Researcher: The starting design is a nanobody against a DUF721 domain-containing protein from Bacteroidota. How does it sit?

Target: MNEFSRTNEKKISQVFHELLRAYGISRQYDEYRLKSEWENVVGKSIAEQTLSLVIEKEVLFVKLKSPSLRQELAYAKTRLMNALNKSVGKELIREIVFN

Starting nanobody: EVQLVESGGGLVQAGDSLRLSCTASGRTLSDYAVAWFRQAPGKEREFVSVIYWSDGSTDYADSVRGRFSISADSAKNTVYLQMNSLKPEDTAVYYCAVSQFQYLSPRSLGSYADHWGQGTQVTVSS

A model of the two together, with the target as the first chain:
Amino acid sequence: MNEFSRTNEKKISQVFHELLRAYGISRQYDEYRLKSEWENVVGKSIAEQTLSLVIEKEVLFVKLKSPSLRQELAYAKTRLMNALNKSVGKELIREIVFN
Amino acid sequence: EVQLVESGGGLVQAGDSLRLSCTASGRTLSDYAVAWFRQAPGKEREFVSVIYWSDGSTDYADSVRGRFSISADSAKNTVYLQMNSLKPEDTAVYYCAVSQFQYLSPRSLGSYADHWGQGTQVTVSS
Repeated sequence: MNEFSRTNEKKISQVFHELLRAYGISRQYDEYRLKSEWENVVGKSIAEQTLSLVIEKEVLFVKLKSPSLRQELAYAKTRLMNALNKSVGKELIREIVFN
Repeated sequence: EVQLVESGGGLVQAGDSLRLSCTASGRTLSDYAVAWFRQAPGKEREFVSVIYWSDGSTDYADSVRGRFSISADSAKNTVYLQMNSLKPEDTAVYYCAVSQFQYLSPRSLGSYADHWGQGTQVTVSS
């Protein structure tokens, strides 16, 4: 095995690893942005009623204190999803589930 | 952050008109649904009117529909409530309220509005 071949194998592995790291960081950053944009989209009052926000596989799971607020936001689900994706500048979530 | 100042209240006679103003500082009202509520002594605060700045749509309580008109002036960061054909029953403290979530129904705005003004008194004598 010549030195050129071993060097190329290491470069390919390093590039693949850096791509996976960059992809993982980009996803984490986008999810962080969406969670931090929650209050900017729904306002302080609704944010204070929000118990948790979890993102799994492009689905946002929202837990709220008040059943009446949950029902209100469920009626506006599509508009809420579009507003959140717009605030982060990409189609980060495709569905919202209220627990 | 955002501060709301109502103005334009006063004492008038039945049949008169008044125009209330709600001016915001700190943030533009174009980020909000902007609503008017009123509260008469001994009564619960009730919805009067809303403008959803995002699409310009408006709504009114049945008791004021056809008499009151809500409008917005983005250059002045101000929302107006034009109140025509005033009745003694319109006597109340009028409050401006805003919600950053522009898709709240009128019935929910009273519970989930983010900021409220101090109120302006409107008194209509017969």

Modeller: All structures and binding effects here are computed predictions, not measurements. Numbering runs sequentially along each chain.

The binder's CDR3 loop lies against a mostly helical surface. Its F101 nestles among target V42, I46, L73, A76 and L80, with Y103 against target R79. Binder S105 and S108 hydrogen-bond to target E72, while binder Y112 and D114 both engage target S45.

Researcher: Take Q100L+S108G. Binder Q100 hydrogen-bonds to the target's N40 backbone and touches G43; S108 lies against E72 and bonds to it.

Modeller: Computed binding goes up, making this the parent sequence, on which further changes are built. L100 keeps only the G43 contact, and G108 bonds to E72 through its backbone. The original polar side chains seem dispensable, though neither change can be credited alone.

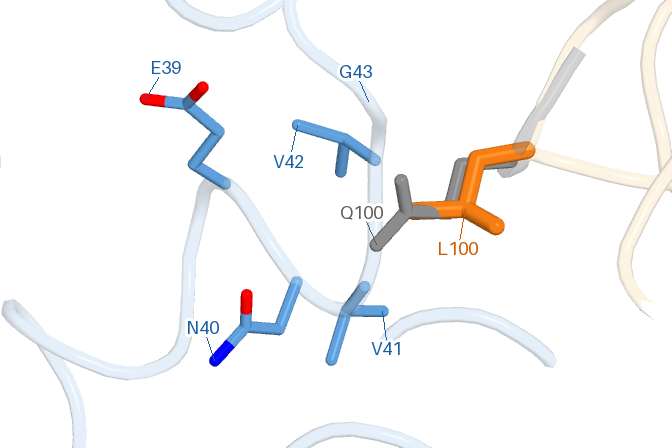
Q100L beside target N40 and G43, with the old side chain gray, the new one orange and target residues blue. These views use one predicted model apiece and draw its polar contacts as dashes; a bond that most other predictions lack is treated as absent in the text.

Researcher: What about F101M+Y112V? F101 occupies the target's hydrophobic patch. Y112 touches target Q49 and L69 and hydrogen-bonds to S45, S66, S68 and the L69 backbone.

Modeller: Predicted binding is sharply reduced, and the model cannot place the binder reliably. Flexible methionine and short valine probably fail to replace the broad ring surfaces, but either could be responsible.

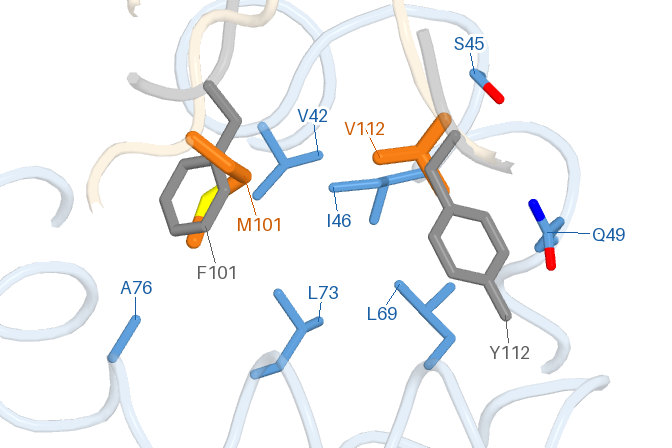
F101M+Y112V with target V42, I46, L69 and L73.

Researcher: And Y112G alone, removing the side chain that reaches target Q49, S66, S68 and L69?

Modeller: That is a far poorer predicted binder, with no dependable arrangement. The side chain evidently matters, and glycine may also loosen the loop.

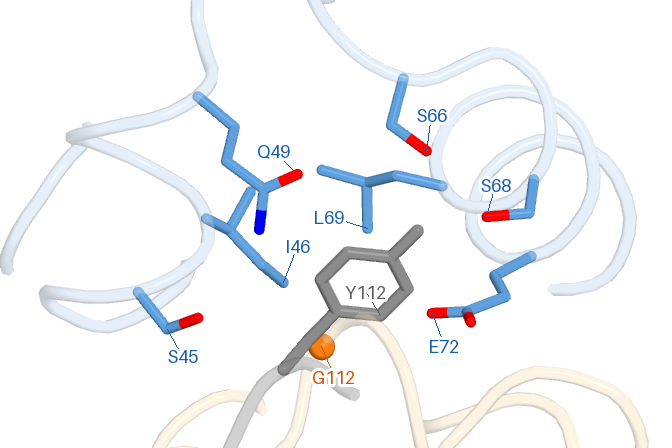
Y112G with target Q49, S66, S68 and L69.

Researcher: Consider L100Q+F101Y+Y103I+D114S. L100 touches target G43, F101 the hydrophobic patch and Y103 R79. D114 touches G43 and bonds to the K44 and S45 backbone.

Modeller: Computed binding drops steeply, leaving the placement uncertain. A hydroxyl may suit the nonpolar patch poorly, and serine may not reach aspartate's partners, but the effects cannot be separated.

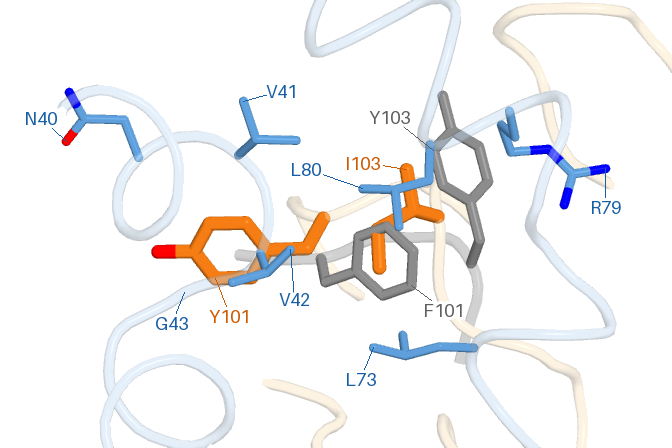
F101Y and Y103I with target V42, L73, R79 and L80.

Researcher: What does Y112F do? It removes the hydroxyl from the tyrosine that bonds to target S66 and S68.

Modeller: Predicted binding is essentially unchanged, so the parent stays. F112 keeps the backbone bond to target S45 and rests against Q49, S66, S68 and L69. The other hydrogen bonds disappear, suggesting the ring matters more than its hydroxyl.

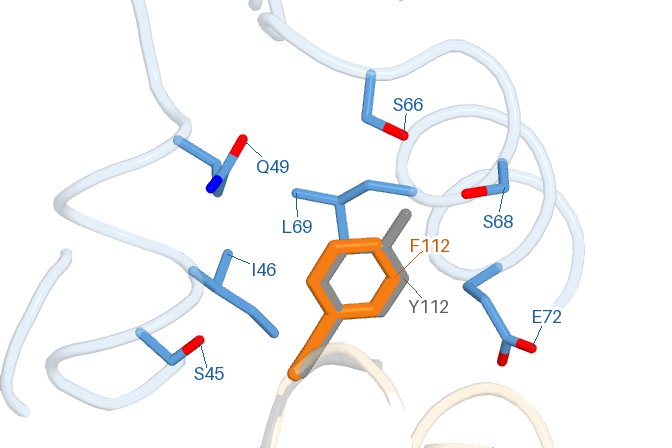
Y112F with target S45, S66, S68 and L69.

Researcher: How about L104I? The leucine lies against target I46 and E72.

Modeller: Computed binding goes up, and the parent sequence takes on I104. It only grazes E72, while binder Y112 gains contact with target I46. Branching nearer the backbone may help the loop settle, though the contacts do not fully explain the gain.

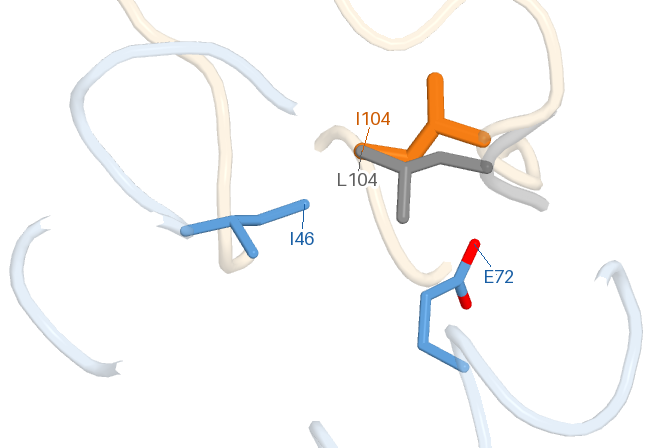
L104I with target I46 and E72.

Researcher: Take L100Q+Y103V+G110R+D114S. L100 meets target G43, Y103 meets R79, and D114 holds the K44 and S45 backbone. G110 has no lasting contact.

Modeller: Predicted binding is greatly reduced, with no trustworthy complex. Losing the ring or the carboxylate could hurt, as could restricting the backbone at 110; the cause is unresolved.

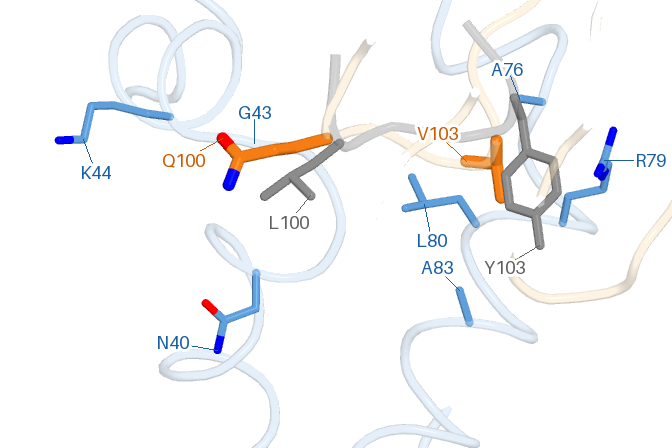
L100Q and Y103V with target G43, A76 and R79.

Researcher: And F101V+Y112N? F101 touches target V42, I46, L73 and A76, while Y112's contacts include I46, Q49 and L69.

Modeller: Computed binding falls a long way, and the binder's position becomes unclear. Both replacements are smaller, and asparagine's polar group probably cannot substitute for a ring against those target residues.

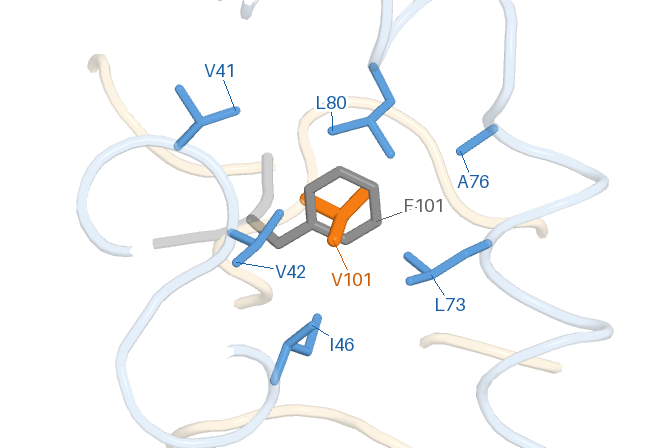
F101V with target V42, I46, L73 and A76.

Researcher: What about A33V+Y103F+S105T+R107P? Binder A33, in CDR1, and R107 make no sustained contact. Y103 touches target R79, and S105 bonds to E72 through backbone and side chain.

Modeller: This is a better predicted binder and becomes the parent sequence. F103 spans target A76, R79 and A83, while F101 loses A76. T105 retains the E72 bonds and adds close packing. V33 and P107 still lack steady contact. Broader nonpolar coverage may help, and proline may stiffen the loop, but no change is isolated.

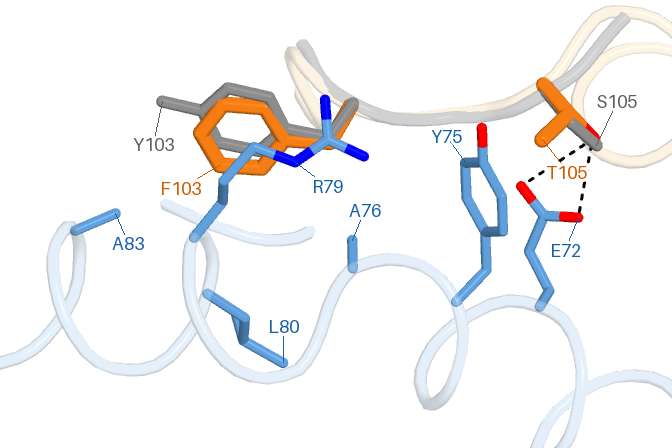
Y103F and S105T with target E72, A76, R79 and A83.

Researcher: Consider D114F. The aspartate touches target G43 and K44 and bonds to the K44 and S45 backbone.

Modeller: Computed binding goes down sharply, and no reliable placement emerges. That target backbone begins a helix, where exposed NH groups typically welcome a carboxylate. Phenylalanine cannot make those bonds and may crowd the site.

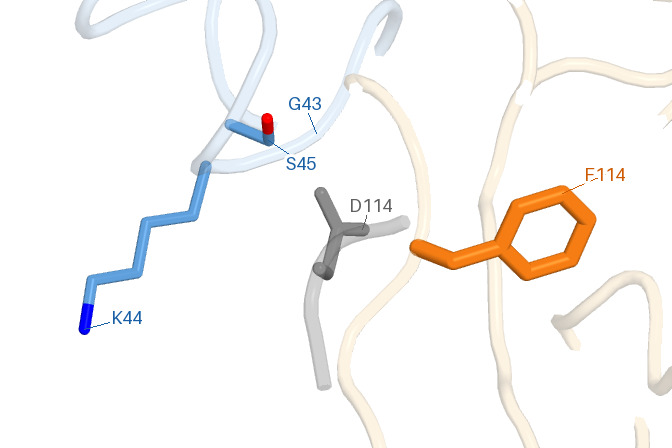
D114F overlaid on the parent's pose, with target G43, K44 and S45.

Researcher: How does Y112F fare in this parent, where the tyrosine touches target I46, Q49 and L69 and still bonds to S66 and S68?

Modeller: Predicted binding holds about level, and the parent keeps tyrosine. F112 preserves the S45 backbone bond and contacts target I46, Q49, S68, L69 and E72. Again, the ring seems sufficient.

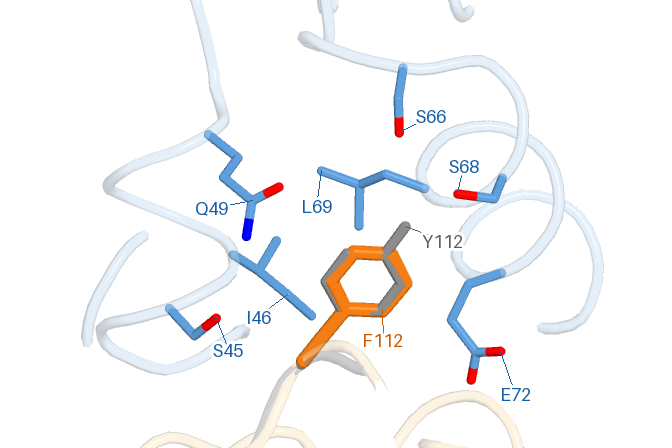
Y112F with target I46, Q49, S68, L69 and E72.

Researcher: And F103W+I104K? F103 covers target A76, R79 and A83; I104 just brushes E72.

Modeller: The result is a much poorer predicted binder, without a convincing fit. Tryptophan may be too bulky, or lysine's charge may sit badly near target I46 despite the neighbouring E72.

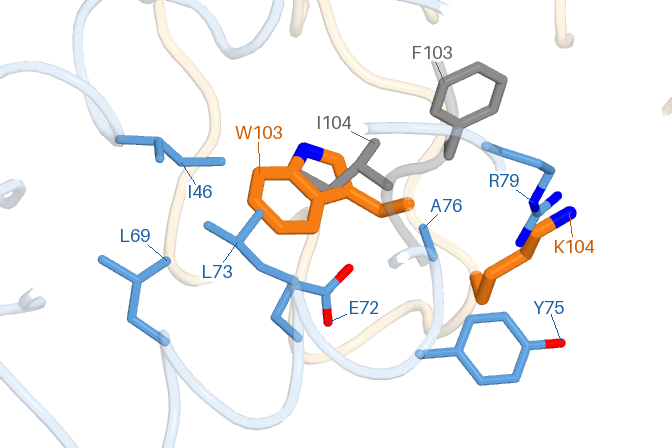
F103W+I104K overlaid on the parent's pose, with target I46, E72, A76 and R79.

Researcher: Take Y112F+D114E. Y112 bonds to target S66 and S68, and D114 to the K44 and S45 backbone.

Modeller: Computed binding goes down. F112 makes the same contacts as it does alone, while E114 keeps the K44 bond but loses S45. Since Y112F alone is neutral, glutamate is the likely cause: the charge is the same, but the longer side chain appears to misplace it.

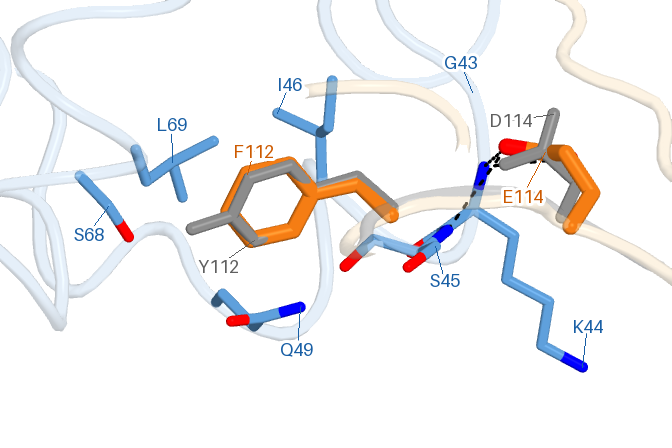
Y112F+D114E with target K44, S45, S68 and L69.

Researcher: What about L100Q+F103I+I104L+T105S? L100 touches target G43, F103 spans A76, R79 and A83, I104 grazes E72, and T105 bonds to it.

Modeller: Predicted binding is heavily reduced, and the pose is doubtful. Positions 100, 104 and 105 revert to starting residues that previously allowed a defined interface, which casts suspicion on F103I without isolating it.

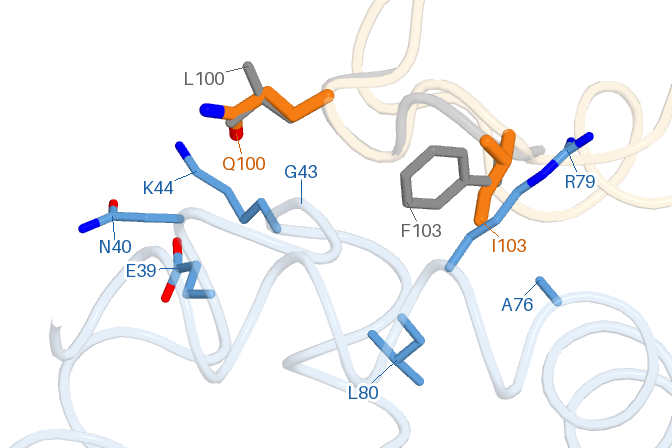
F103I and L100Q with target G43, A76 and R79.

Researcher: Then F103I alone, replacing the ring across target A76, R79 and A83?

Modeller: Computed binding goes down a great deal. I103 still touches A76 and R79 but misses A83. Being hydrophobic is apparently insufficient; a flat ring probably covers this helix face better than a short, branched side chain.

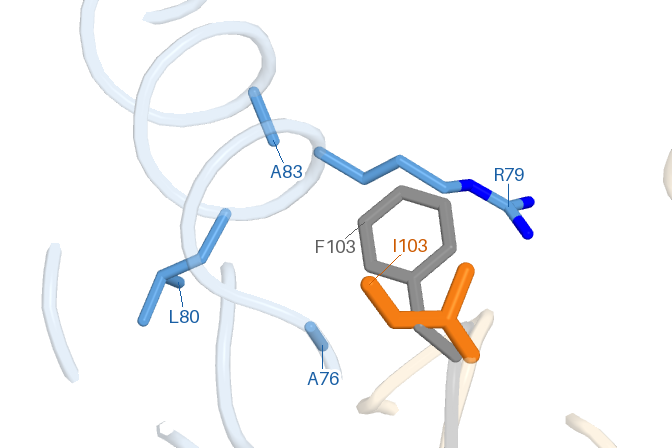
F103I with target A76, R79 and A83.

Researcher: Consider F103I+I104M+T105S+Y112F. F103 lies on that helix, I104 and T105 meet target E72, and Y112 reaches S66, S68 and L69.

Modeller: It is a far poorer predicted binder, and its placement is unresolved. F103I alone could account for the drop, so little can be concluded about M104 or S105.

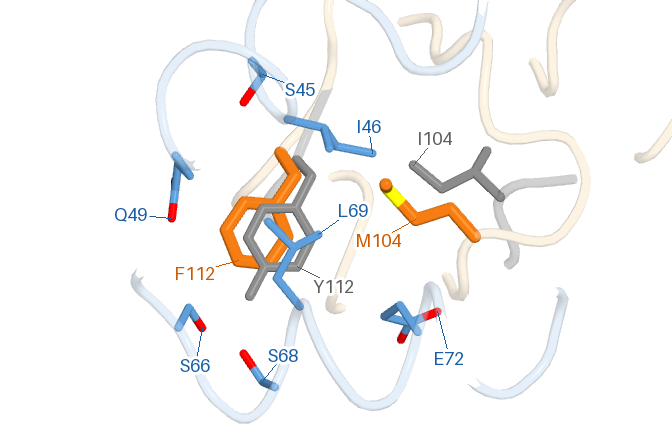
Y112F and I104M with target I46, S68, L69 and E72.

Researcher: And Y112H+D114W? Y112 rests against target I46, Q49 and L69, while D114 holds the K44 and S45 backbone.

Modeller: Computed binding plunges, with no credible arrangement. Tryptophan removes the carboxylate, as D114F does, which may be enough. Histidine is smaller and more polar than tyrosine, but its own effect is unknown.

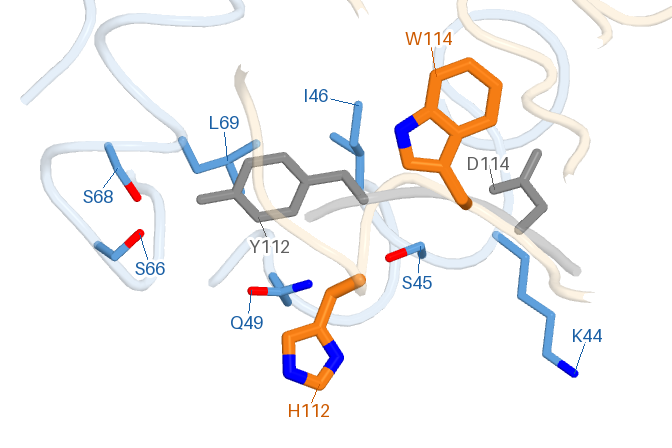
Y112H+D114W overlaid on the parent's pose, with target K44, S45, I46 and L69.

Researcher: Which design comes out best overall, and what does this target want?

Modeller: The best carries A33V+Q100L+Y103F+L104I+S105T+R107P+S108G. Its predicted binding is greatly improved over the start, and the modelled interface is confident.

Final nanobody: EVQLVESGGGLVQAGDSLRLSCTASGRTLSDYVVAWFRQAPGKEREFVSVIYWSDGSTDYADSVRGRFSISADSAKNTVYLQMNSLKPEDTAVYYCAVSLFQFITPPGLGSYADHWGQGTQVTVSS

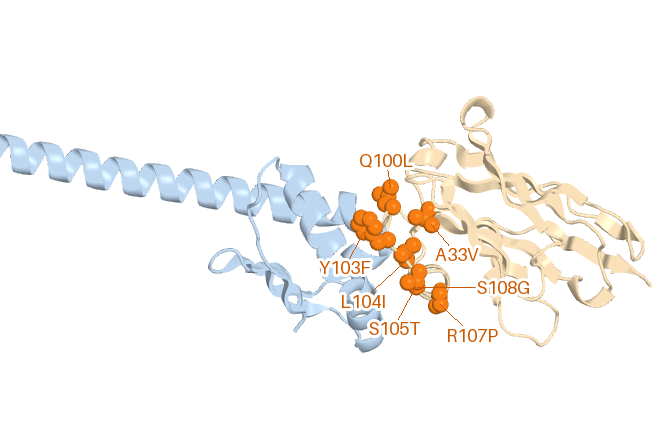
The whole final complex, with the target pale blue, the binder pale orange and side chains differing from the start as orange spheres.

Modeller: The predictions favor aromatic rings and a precisely placed carboxylate on CDR3. Binder F103 covers target A76, R79 and A83. Position 112 takes tyrosine or phenylalanine against target I46, Q49 and L69. F101 fills the patch at target V42, I46 and L73; every design replacing it fares badly, though it is never changed alone. D114 has the length to bond to the target backbone at both K44 and S45.

Around these, the predictions prefer isoleucine to leucine at 104. L100 against target G43 and T105 bonding to E72 also appear suitable, although each arrives with other changes. They argue against isoleucine at 103, stripping the ring from 112, and replacing D114 with a longer or aromatic side chain.